# Mutating a nanobody against RimM

The target is ribosome maturation factor RimM.

Target sequence: MENLINIGTIIGTHHLLGSVKMNSIFAETELIIGERVLLEKEDKRKLLTIKNIKRLNDKKLIVDFEEIGNIDQAKELNGFQMKIRRDLLPEKNEDEFYIKDLLGVEVFSDNEKIGEITDVMETAAHDILIIEDIVSKKEIMVPLVDEFVKKIDFKNNRIEVELIEGMRE

Starting nanobody: QVQLVESGGGLVQAGGSLRLSCAASRSTQIPDLMGWYRQAPGKQRELVADIFSDGIQMYADSVKGRFTIARDNAKNTAYLQMNSLKPEDTAVYYCNALSNSVGDTSLWGQGTQVTVSS

Predicted structure:
């Protein structure tokens, strides 16, 4: 049984023909062209078909839907989160995952929520999780290595980390 | 004029089972997505389970392993088998159906009460 993956949030319109701009680091955009996707905002749901996707930059996509033909229709989609079926993506081992799976995942330390992942920064040595601290609203930077990241639980939308002194200041 | 008709709710003891049904009457098209939400008194409505027309299923973590959703596309009917029921499952269960469209085209049933006694 496959779960939905949140791949980003619609943040505005793009041009007059109904394209939308979306915050997303989702990389496998070619795999979902022609597929149904679920848009959710609070208790509202829409089911739309991806007509085309192009990447504007590292964090933004431009998306066309088959069902959306003008800017007025596209404006109604502002603030919706886009979710896709996980079975549209290649299978992977427990230790393998896509970067897009990490965006918005809740982070826990000592069984307490400390924040959510807002970005993943790639470096030559390893990726770094960027977490917005739920209390201070400052960034917490955690290397994506076994020393600090103890468990990744996509089923429960949760990552467990073990921080050292100074990481959360 | 499509209508959703829920049935199968009731009172059951903890550990028991119930089966909910939701029929989408007068539809000329099979809904792309059917499922259930639930709402307990004083709480927000939450997703319980969904099923696509091609049989792909999704569950809330709180019910996974205990509830099973299925659908019969020939009858435009979805079923929720609820096993190992707990008092925290007590809620009004609402059927929902969704098709591809512009705007909000989701349909809601009137709800059916499920009460699980300890």
């Amino acid at each position: 049984m496959e779960n939905l993956i949140n791949i980003g949030t619609i943040i505005g319109t793009h041009h007059l023909l109904g394209s939308v701009k979306m915050n997303s680091i989702f990389a496998e955009t070619e795999l979902i062209i022609g597929e149904r996707v679920l848009l959710e905002k609070e208790d509202k749901r829409k089911l739309l078909t991806i007509k085309n996707i192009k990447r504007l930059n590292d964090k933004k996509l431009i998306v066309d839907f088959e069902e959306i033909g003008n800017i007025d229709q596209a404006k109604e989609l502002n603030g919706f989160q886009m979710k896709i079926r996980r079975d549209l993506l290649p299978e992977k081992n427990e230790d393998e995952f896509y970067i897009k799976d990490l965006l918005g995942v809740e982070v826990f330390s000592d069984n307490e929520k400390i924040g959510e992942i807002t970005d993943v920064m790639e470096t030559a040595a390893h990726d770094i999780l960027i977490i917005e601290d739920i209390v201070s609203k400052k960034e917490i930077m955690v290397p994506l290595v076994d020393e600090f990241v103890k468990k990744i639980d996509f089923k429960n939308n949760r990552i467990e980390v073990e921080l050292i002194e100074g990481m959360r200041e | 004029q499509v209508q959703l008709v829920e049935s199968g709710g009731g009172l059951v003891q903890a550990g028991g089972s119930l089966r909910l049904s939701c029929a989408a009457s007068r539809s000329t098209q099979i809904p792309d997505l059917m499922g259930w939400y639930r709402q307990a008194p004083g709480k927000q409505r939450e997703l319980v389970a969904d099923i696509f027309s091609d049989g792909i299923q999704m569950y809330a973590d709180s019910v996974k392993g205990r509830f099973t959703i299925a659908r019969d596309n020939a009858k435009n009917t979805a079923y929720l088998q609820m096993n190992s029921l707990k008092p925290e499952d007590t809620a009004v269960y609402y059927c929902n159906a969704l098709s591809n469209s512009v705007g909000d085209t989701s349909l809601w049933g009137q709800g059916t009460q499920v009460t699980v006694s300890s």

All structures and outcomes here are computed predictions, with no experimental test behind them.

## CDR contacts around the target's Arg45 and Arg85

Round 1 tries Asp54Tyr + Ile56Arg + Leu98Ile on the starting nanobody, our first baseline. Binder Asp54 forms salt bridges with target Arg36 and Arg85, Ile56 leans on that same Arg85, and Leu98 lies along the target's Arg45, Lys46 and Leu47. Predicted affinity falls, and the variant has no reliable placement on the target. Removing an acid and adding a positive charge beside two arginines may be responsible, though the mutations cannot be separated.

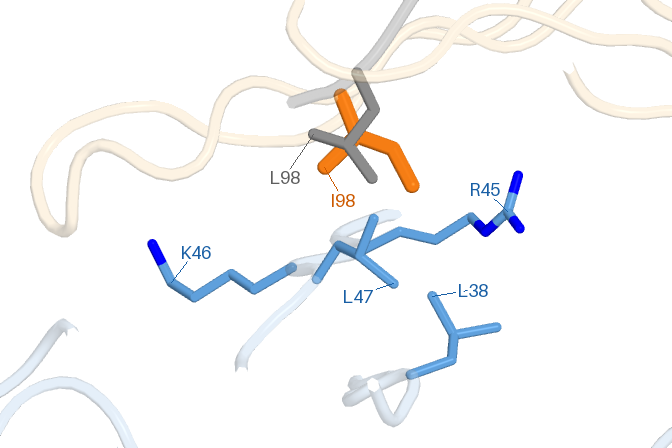
Leu98Ile, with the old side chain in gray, the new one in orange, and target Leu38, Arg45, Lys46 and Leu47 in blue. Only one of the repeated predictions is pictured each time, with dashes for its possible hydrogen bonds; the discussion ignores those that don't recur across predictions.

Round 2 is Leu33Gln + Leu98Gln. Binder Leu33 only grazes target Leu38 and Arg45, while Leu98 covers the target strand from Arg45 to Leu47. The pair is predicted to weaken binding. No dependable new contacts emerge, but polar amides are plausibly poor substitutes for leucine against this strand's nonpolar atoms.

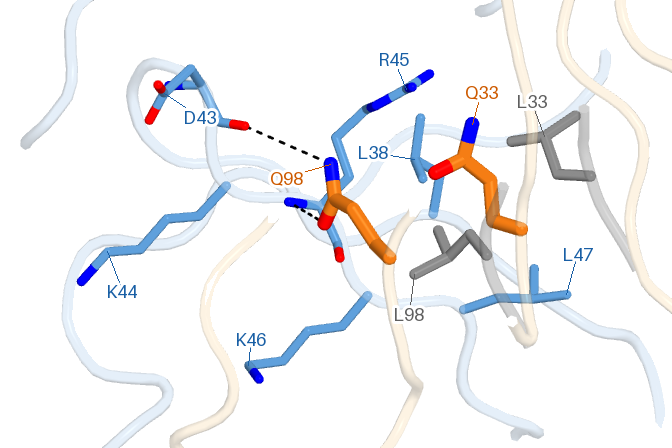
Leu33Gln + Leu98Gln with target Leu38 and the stretch from Asp43 to Leu47.

Round 3 makes Leu33Phe alone, changing that light contact with target Leu38 and Arg45. It is predicted to be damaging. The binding geometry is uncertain, so we can only infer that a rigid ring fits this space less well than leucine.

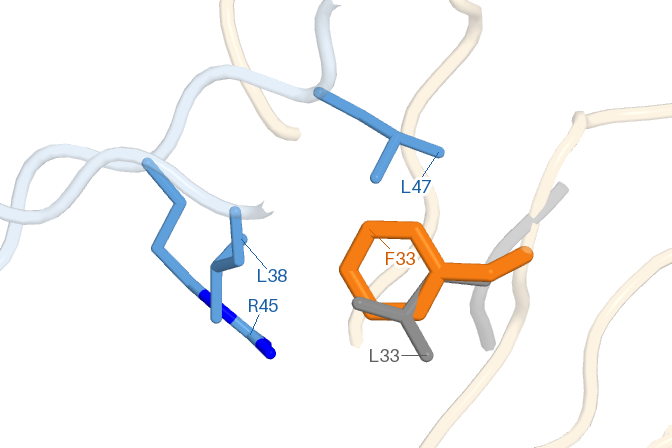
Leu33Phe beside target Leu38, Arg45 and Leu47.

Round 4 tests Phe52Trp, at a ring resting against target Arg36 and Arg85. Predicted affinity rises, and Trp52 joins the baseline. It keeps the contact with target Arg85 and trades Arg36 for Leu47. Binder Asp32 now presses against target Arg36, while binder Asn100 loses a hydrogen bond to the target's Leu47 backbone. The larger indole probably helps by covering a leucine while still offering an aromatic face to an arginine.

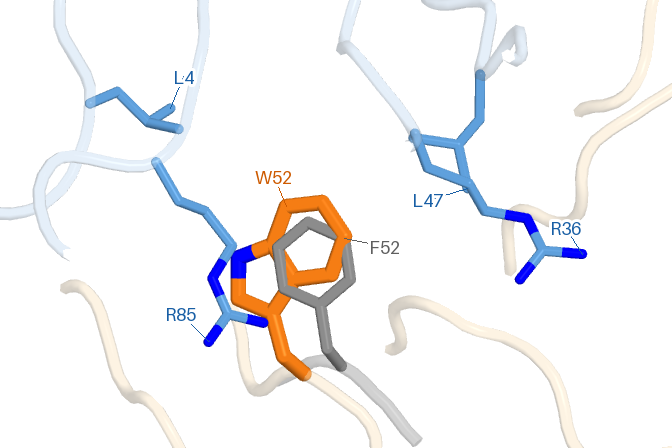
Phe52Trp among target Leu4, Arg36, Leu47 and Arg85.

## The target strand from Lys44 to Thr49 and its neighbors

Round 5 combines Asp32Phe + Leu98Gln + Asn100Val. Binder Asp32 and Asn100 both touch target Arg36 and Leu47. The aspartate forms a salt bridge with that arginine, and the asparagine hydrogen-bonds to it and to target Glu67. Leu98 still lines target Arg45 to Leu47. Predicted affinity falls sharply, leaving no trustworthy pose. Stripping polar partners from the arginine while making a hydrophobic contact polar is a likely cause.

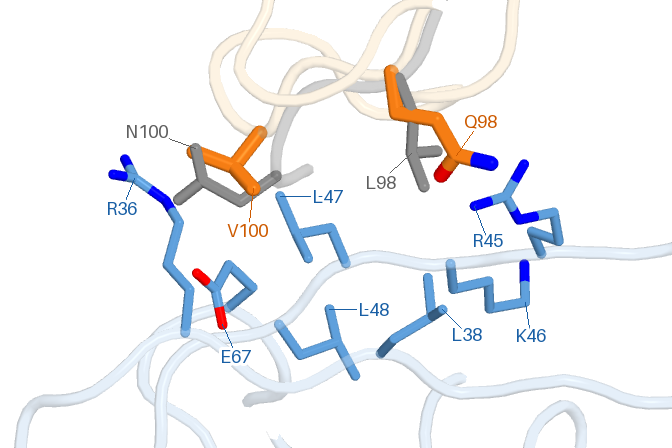
Leu98Gln + Asn100Val overlaid on the baseline pose, near target Arg36, Arg45, Leu47 and Glu67.

Round 6 brings Asp50Gln + Trp52Glu + Ser101His. Binder Asp50 pairs with the charge of target Arg45, Trp52 covers target Leu47 and Arg85, and Ser101 brushes target Leu47, Leu48 and Glu67. The set is predicted to be severely damaging, and its contacts cannot be assigned. Losing the ring and a salt bridge together may cost more than a new glutamate can repay.

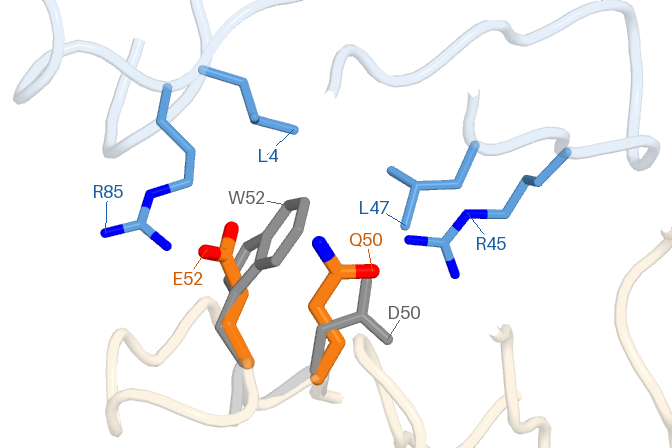
Asp50Gln + Trp52Glu overlaid on the baseline pose, with target Leu4, Arg45, Leu47 and Arg85.

Round 7 tries Ile56Leu + Ser106Gln. In this baseline, Ile56 only skims target Asn3, Arg85 and Asp87, and Ser106 hardly reaches target Arg45. The pair is predicted to strengthen binding, and both mutations are carried forward. Leu56 settles against target Asn3 and Arg85. Gln106 lies against target Lys44 and Arg45 and hydrogen-bonds to the target backbone at Asp43 and Arg45, while binder Tyr37 also meets that Asp43. Both new side chains seem to reach the surface better, though neither can be credited alone.

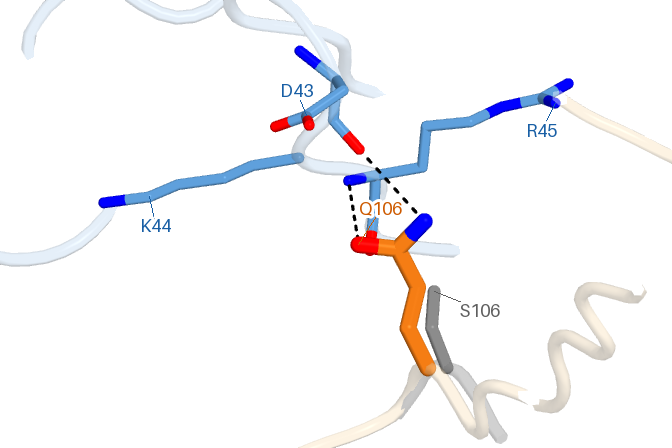
Ser106Gln alongside target Asp43, Lys44 and Arg45.

## CDR1, CDR2 and the target's arginines

Round 8 makes Trp52Asn, replacing the ring that spans target Leu47 and Arg85. Predicted affinity falls steeply, and no convincing complex forms in the prediction. This single mutation isolates the importance of position 52, where a small amide presumably cannot cover the surface that indole does.

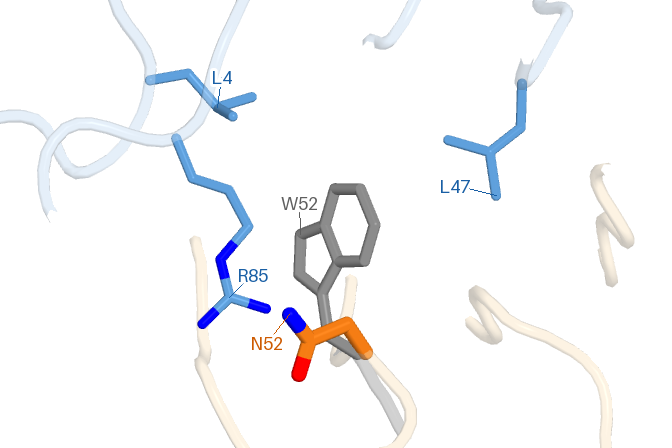
Trp52Asn overlaid on the baseline pose, with target Leu4, Leu47 and Arg85.

Round 9 is Asp50Gln + Asp54Gln, at the acids that form salt bridges with target Arg45 and Arg85, respectively. The change is predicted to weaken binding. Each glutamine hydrogen-bonds to the same arginine as its predecessor, and binder Gln106 gains a hydrogen bond to target Arg45. However, target Asp43 loses its contacts with binder Tyr37 and the binder's own Arg45, and binder Asn100 lifts off target Leu47. Neutral hydrogen bonds appear not to replace charge pairing fully.

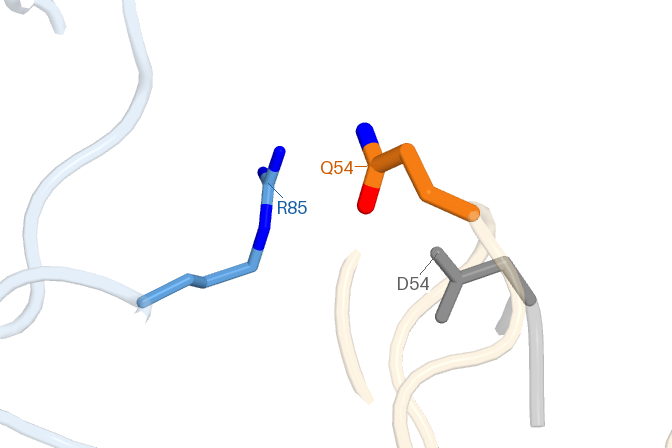
Asp54Gln next to target Arg85.

Round 10 tests Asp32Phe + Leu56Asp. Binder Asp32 has its salt bridge to target Arg36 and touches target Leu47, while Leu56 sits against target Asn3 and Arg85. Predicted affinity falls a long way, with no reliable pose to inspect. An acid placed near an arginine apparently does not make up for losing an established salt bridge and a leucine's packing.

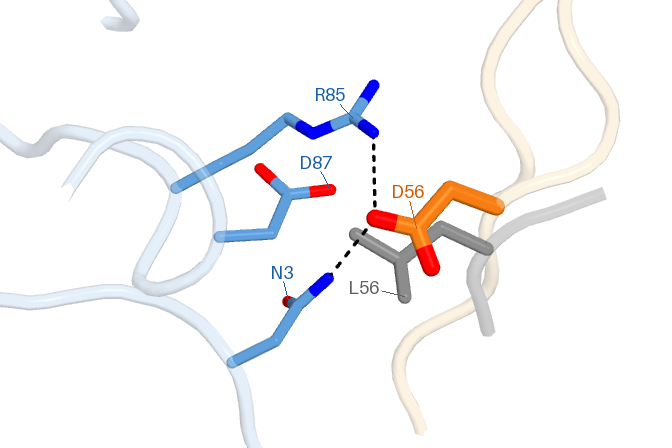
Leu56Asp with target Asn3, Arg85 and Asp87.

Round 11 pairs Leu33Arg + Asp54Pro. Binder Leu33 lightly touches target Leu38 and Arg45, and Asp54 is the charge partner of target Arg85. These mutations are predicted to be highly damaging. The arrangement is unresolved, but the new arginine could repel target Arg45, while proline removes an acid and may distort CDR2.

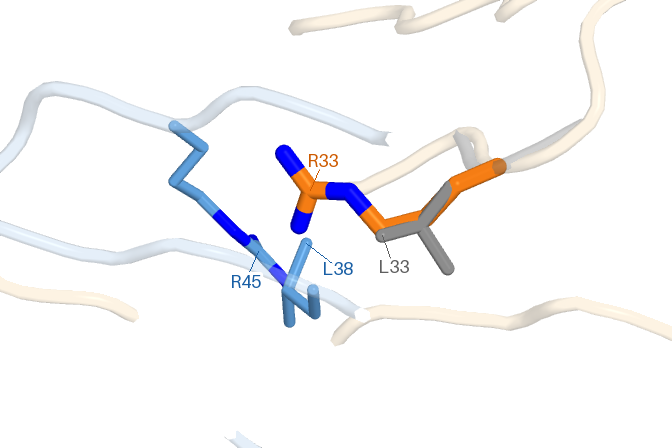
Leu33Arg overlaid on the baseline pose, beside target Leu38 and Arg45.

Round 12 makes Asp32Asn + Asp54Ile + Leu98Ile. The two acids pair with target Arg36 and Arg85, and the leucine follows target Arg45 to Leu47. The trio is predicted to weaken binding greatly and gives no credible pose. Two lost negative charges are the simplest explanation, although isoleucine's branching could also matter.

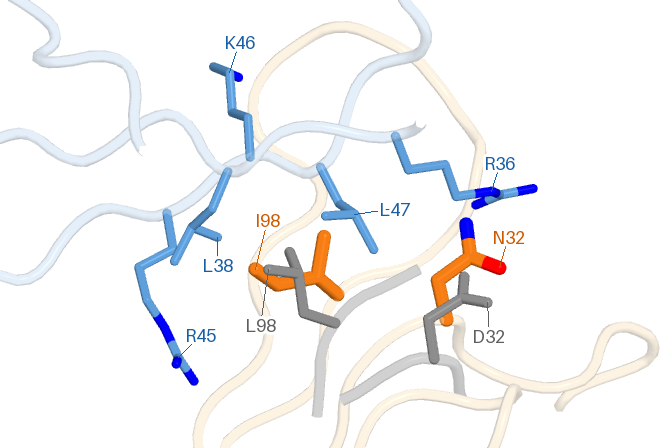
Asp32Asn + Leu98Ile with target Arg36, Leu38, Arg45, Lys46 and Leu47.

Round 13 tries Asp54Tyr + Leu56Phe. Both old residues engage target Arg85, one by charge and one by packing, and the leucine also meets target Asn3. Predicted affinity falls heavily. The new contacts are uncertain, but the result suggests that these two rings cannot replace an acid and a leucine around this arginine.

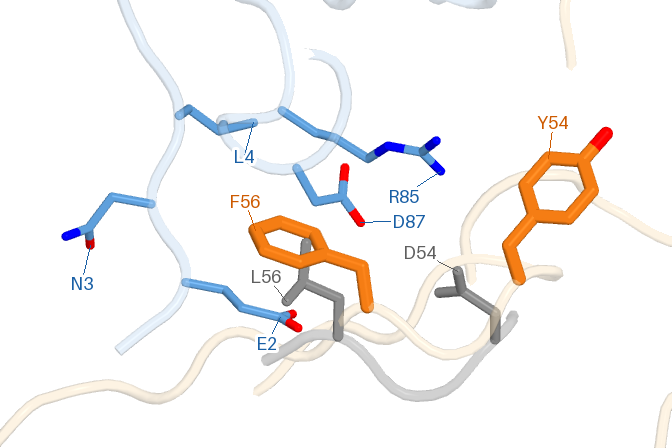
Asp54Tyr + Leu56Phe near target Glu2, Asn3, Leu4, Arg85 and Asp87.

## Around the target's Arg36, Glu67 and N-terminus

Round 14 combines Ser53Asp + Asn100Leu + Val102Ala. Binder Ser53 has no consistent target contact. Asn100 hydrogen-bonds to target Arg36, Thr49 and Glu67 and rests on target Arg36 and Leu47, while Val102 grazes target Glu67 and Gln73. Predicted affinity rises substantially, and all three enter the baseline.

Asp53 forms a new salt bridge with target Arg36, Leu100 nestles against target Arg36, Leu47 and Leu48, and Ala102 fits against target Glu67. Binder Trp52 now reaches target Arg36 too, and binder Lys64 pairs with target Glu2. In exchange, binder Tyr37 and Gln106 let go of target Asp43, and Gln106 also leaves target Lys44. The gain plausibly comes from surrounding target Arg36 with both negative charge and nonpolar surface, but no mutation is tested separately.

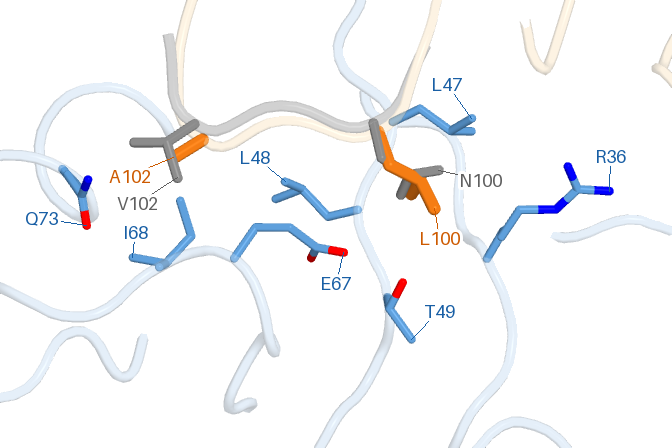
Asn100Leu + Val102Ala among target residues including Arg36, Leu47, Leu48 and Glu67.

Round 15 tests Gln57Thr + Gly103Thr. Binder Gln57 hydrogen-bonds through its backbone to target Asn3, and Gly103 just brushes target Lys46. The pair is predicted to be tolerated, with little change either way, so the baseline stays. Both contacts persist, probably because neither depends much on the side chain.

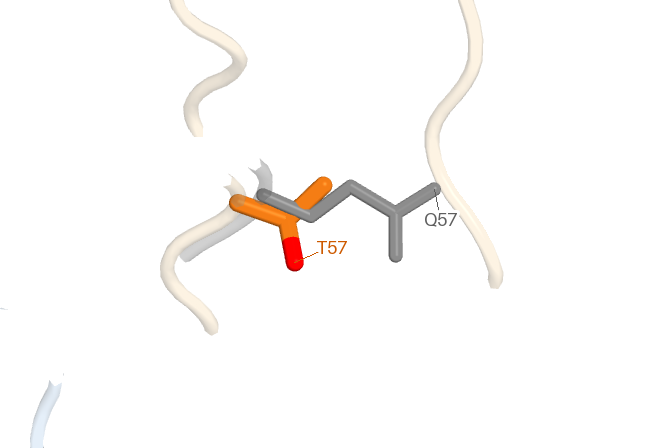
Gln57Thr, with no target residue close enough to be drawn.

## The whole interface

The best design is the one from round 14, carrying Phe52Trp + Ser53Asp + Ile56Leu + Asn100Leu + Val102Ala + Ser106Gln. Its interface is modelled with confidence, and its predicted affinity is far above that of the start.

Final nanobody: QVQLVESGGGLVQAGGSLRLSCAASRSTQIPDLMGWYRQAPGKQRELVADIWDDGLQMYADSVKGRFTIARDNAKNTAYLQMNSLKPEDTAVYYCNALSLSAGDTQLWGQGTQVTVSS

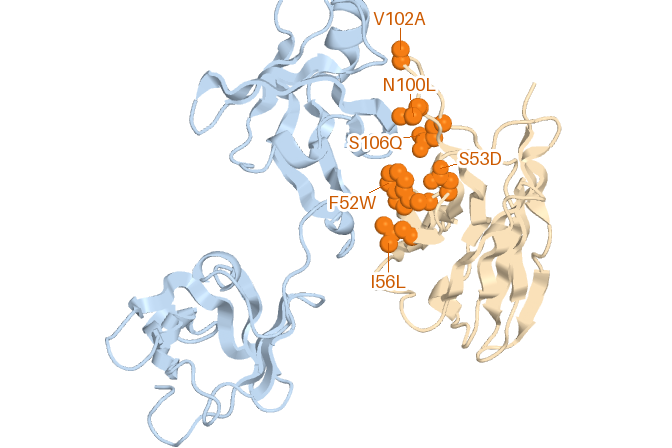
The final complex, with the target in pale blue, the binder in pale orange and side chains that differ from the start as orange spheres.

The predictions favor a binder that meets RimM's arginines with acids: Asp32 and Asp53 for target Arg36, Asp50 for target Arg45, and Asp54 for target Arg85. Among those charges they favor hydrophobic cover, especially over target Leu47. The clearest case is a large aromatic at binder position 52, where tryptophan does best of the residues tried. Leucines at 56, 98 and 100, a small residue at 102 and a long hydrogen-bonding side chain at 106 also fit, although that evidence comes from combined mutations.

The predictions argue against shrinking Trp52 to a polar residue or enlarging Leu33 to phenylalanine. They also disfavor every tested combination that removes an interface aspartate or replaces Leu98. Keep the salt bridges, and build nonpolar contact around them.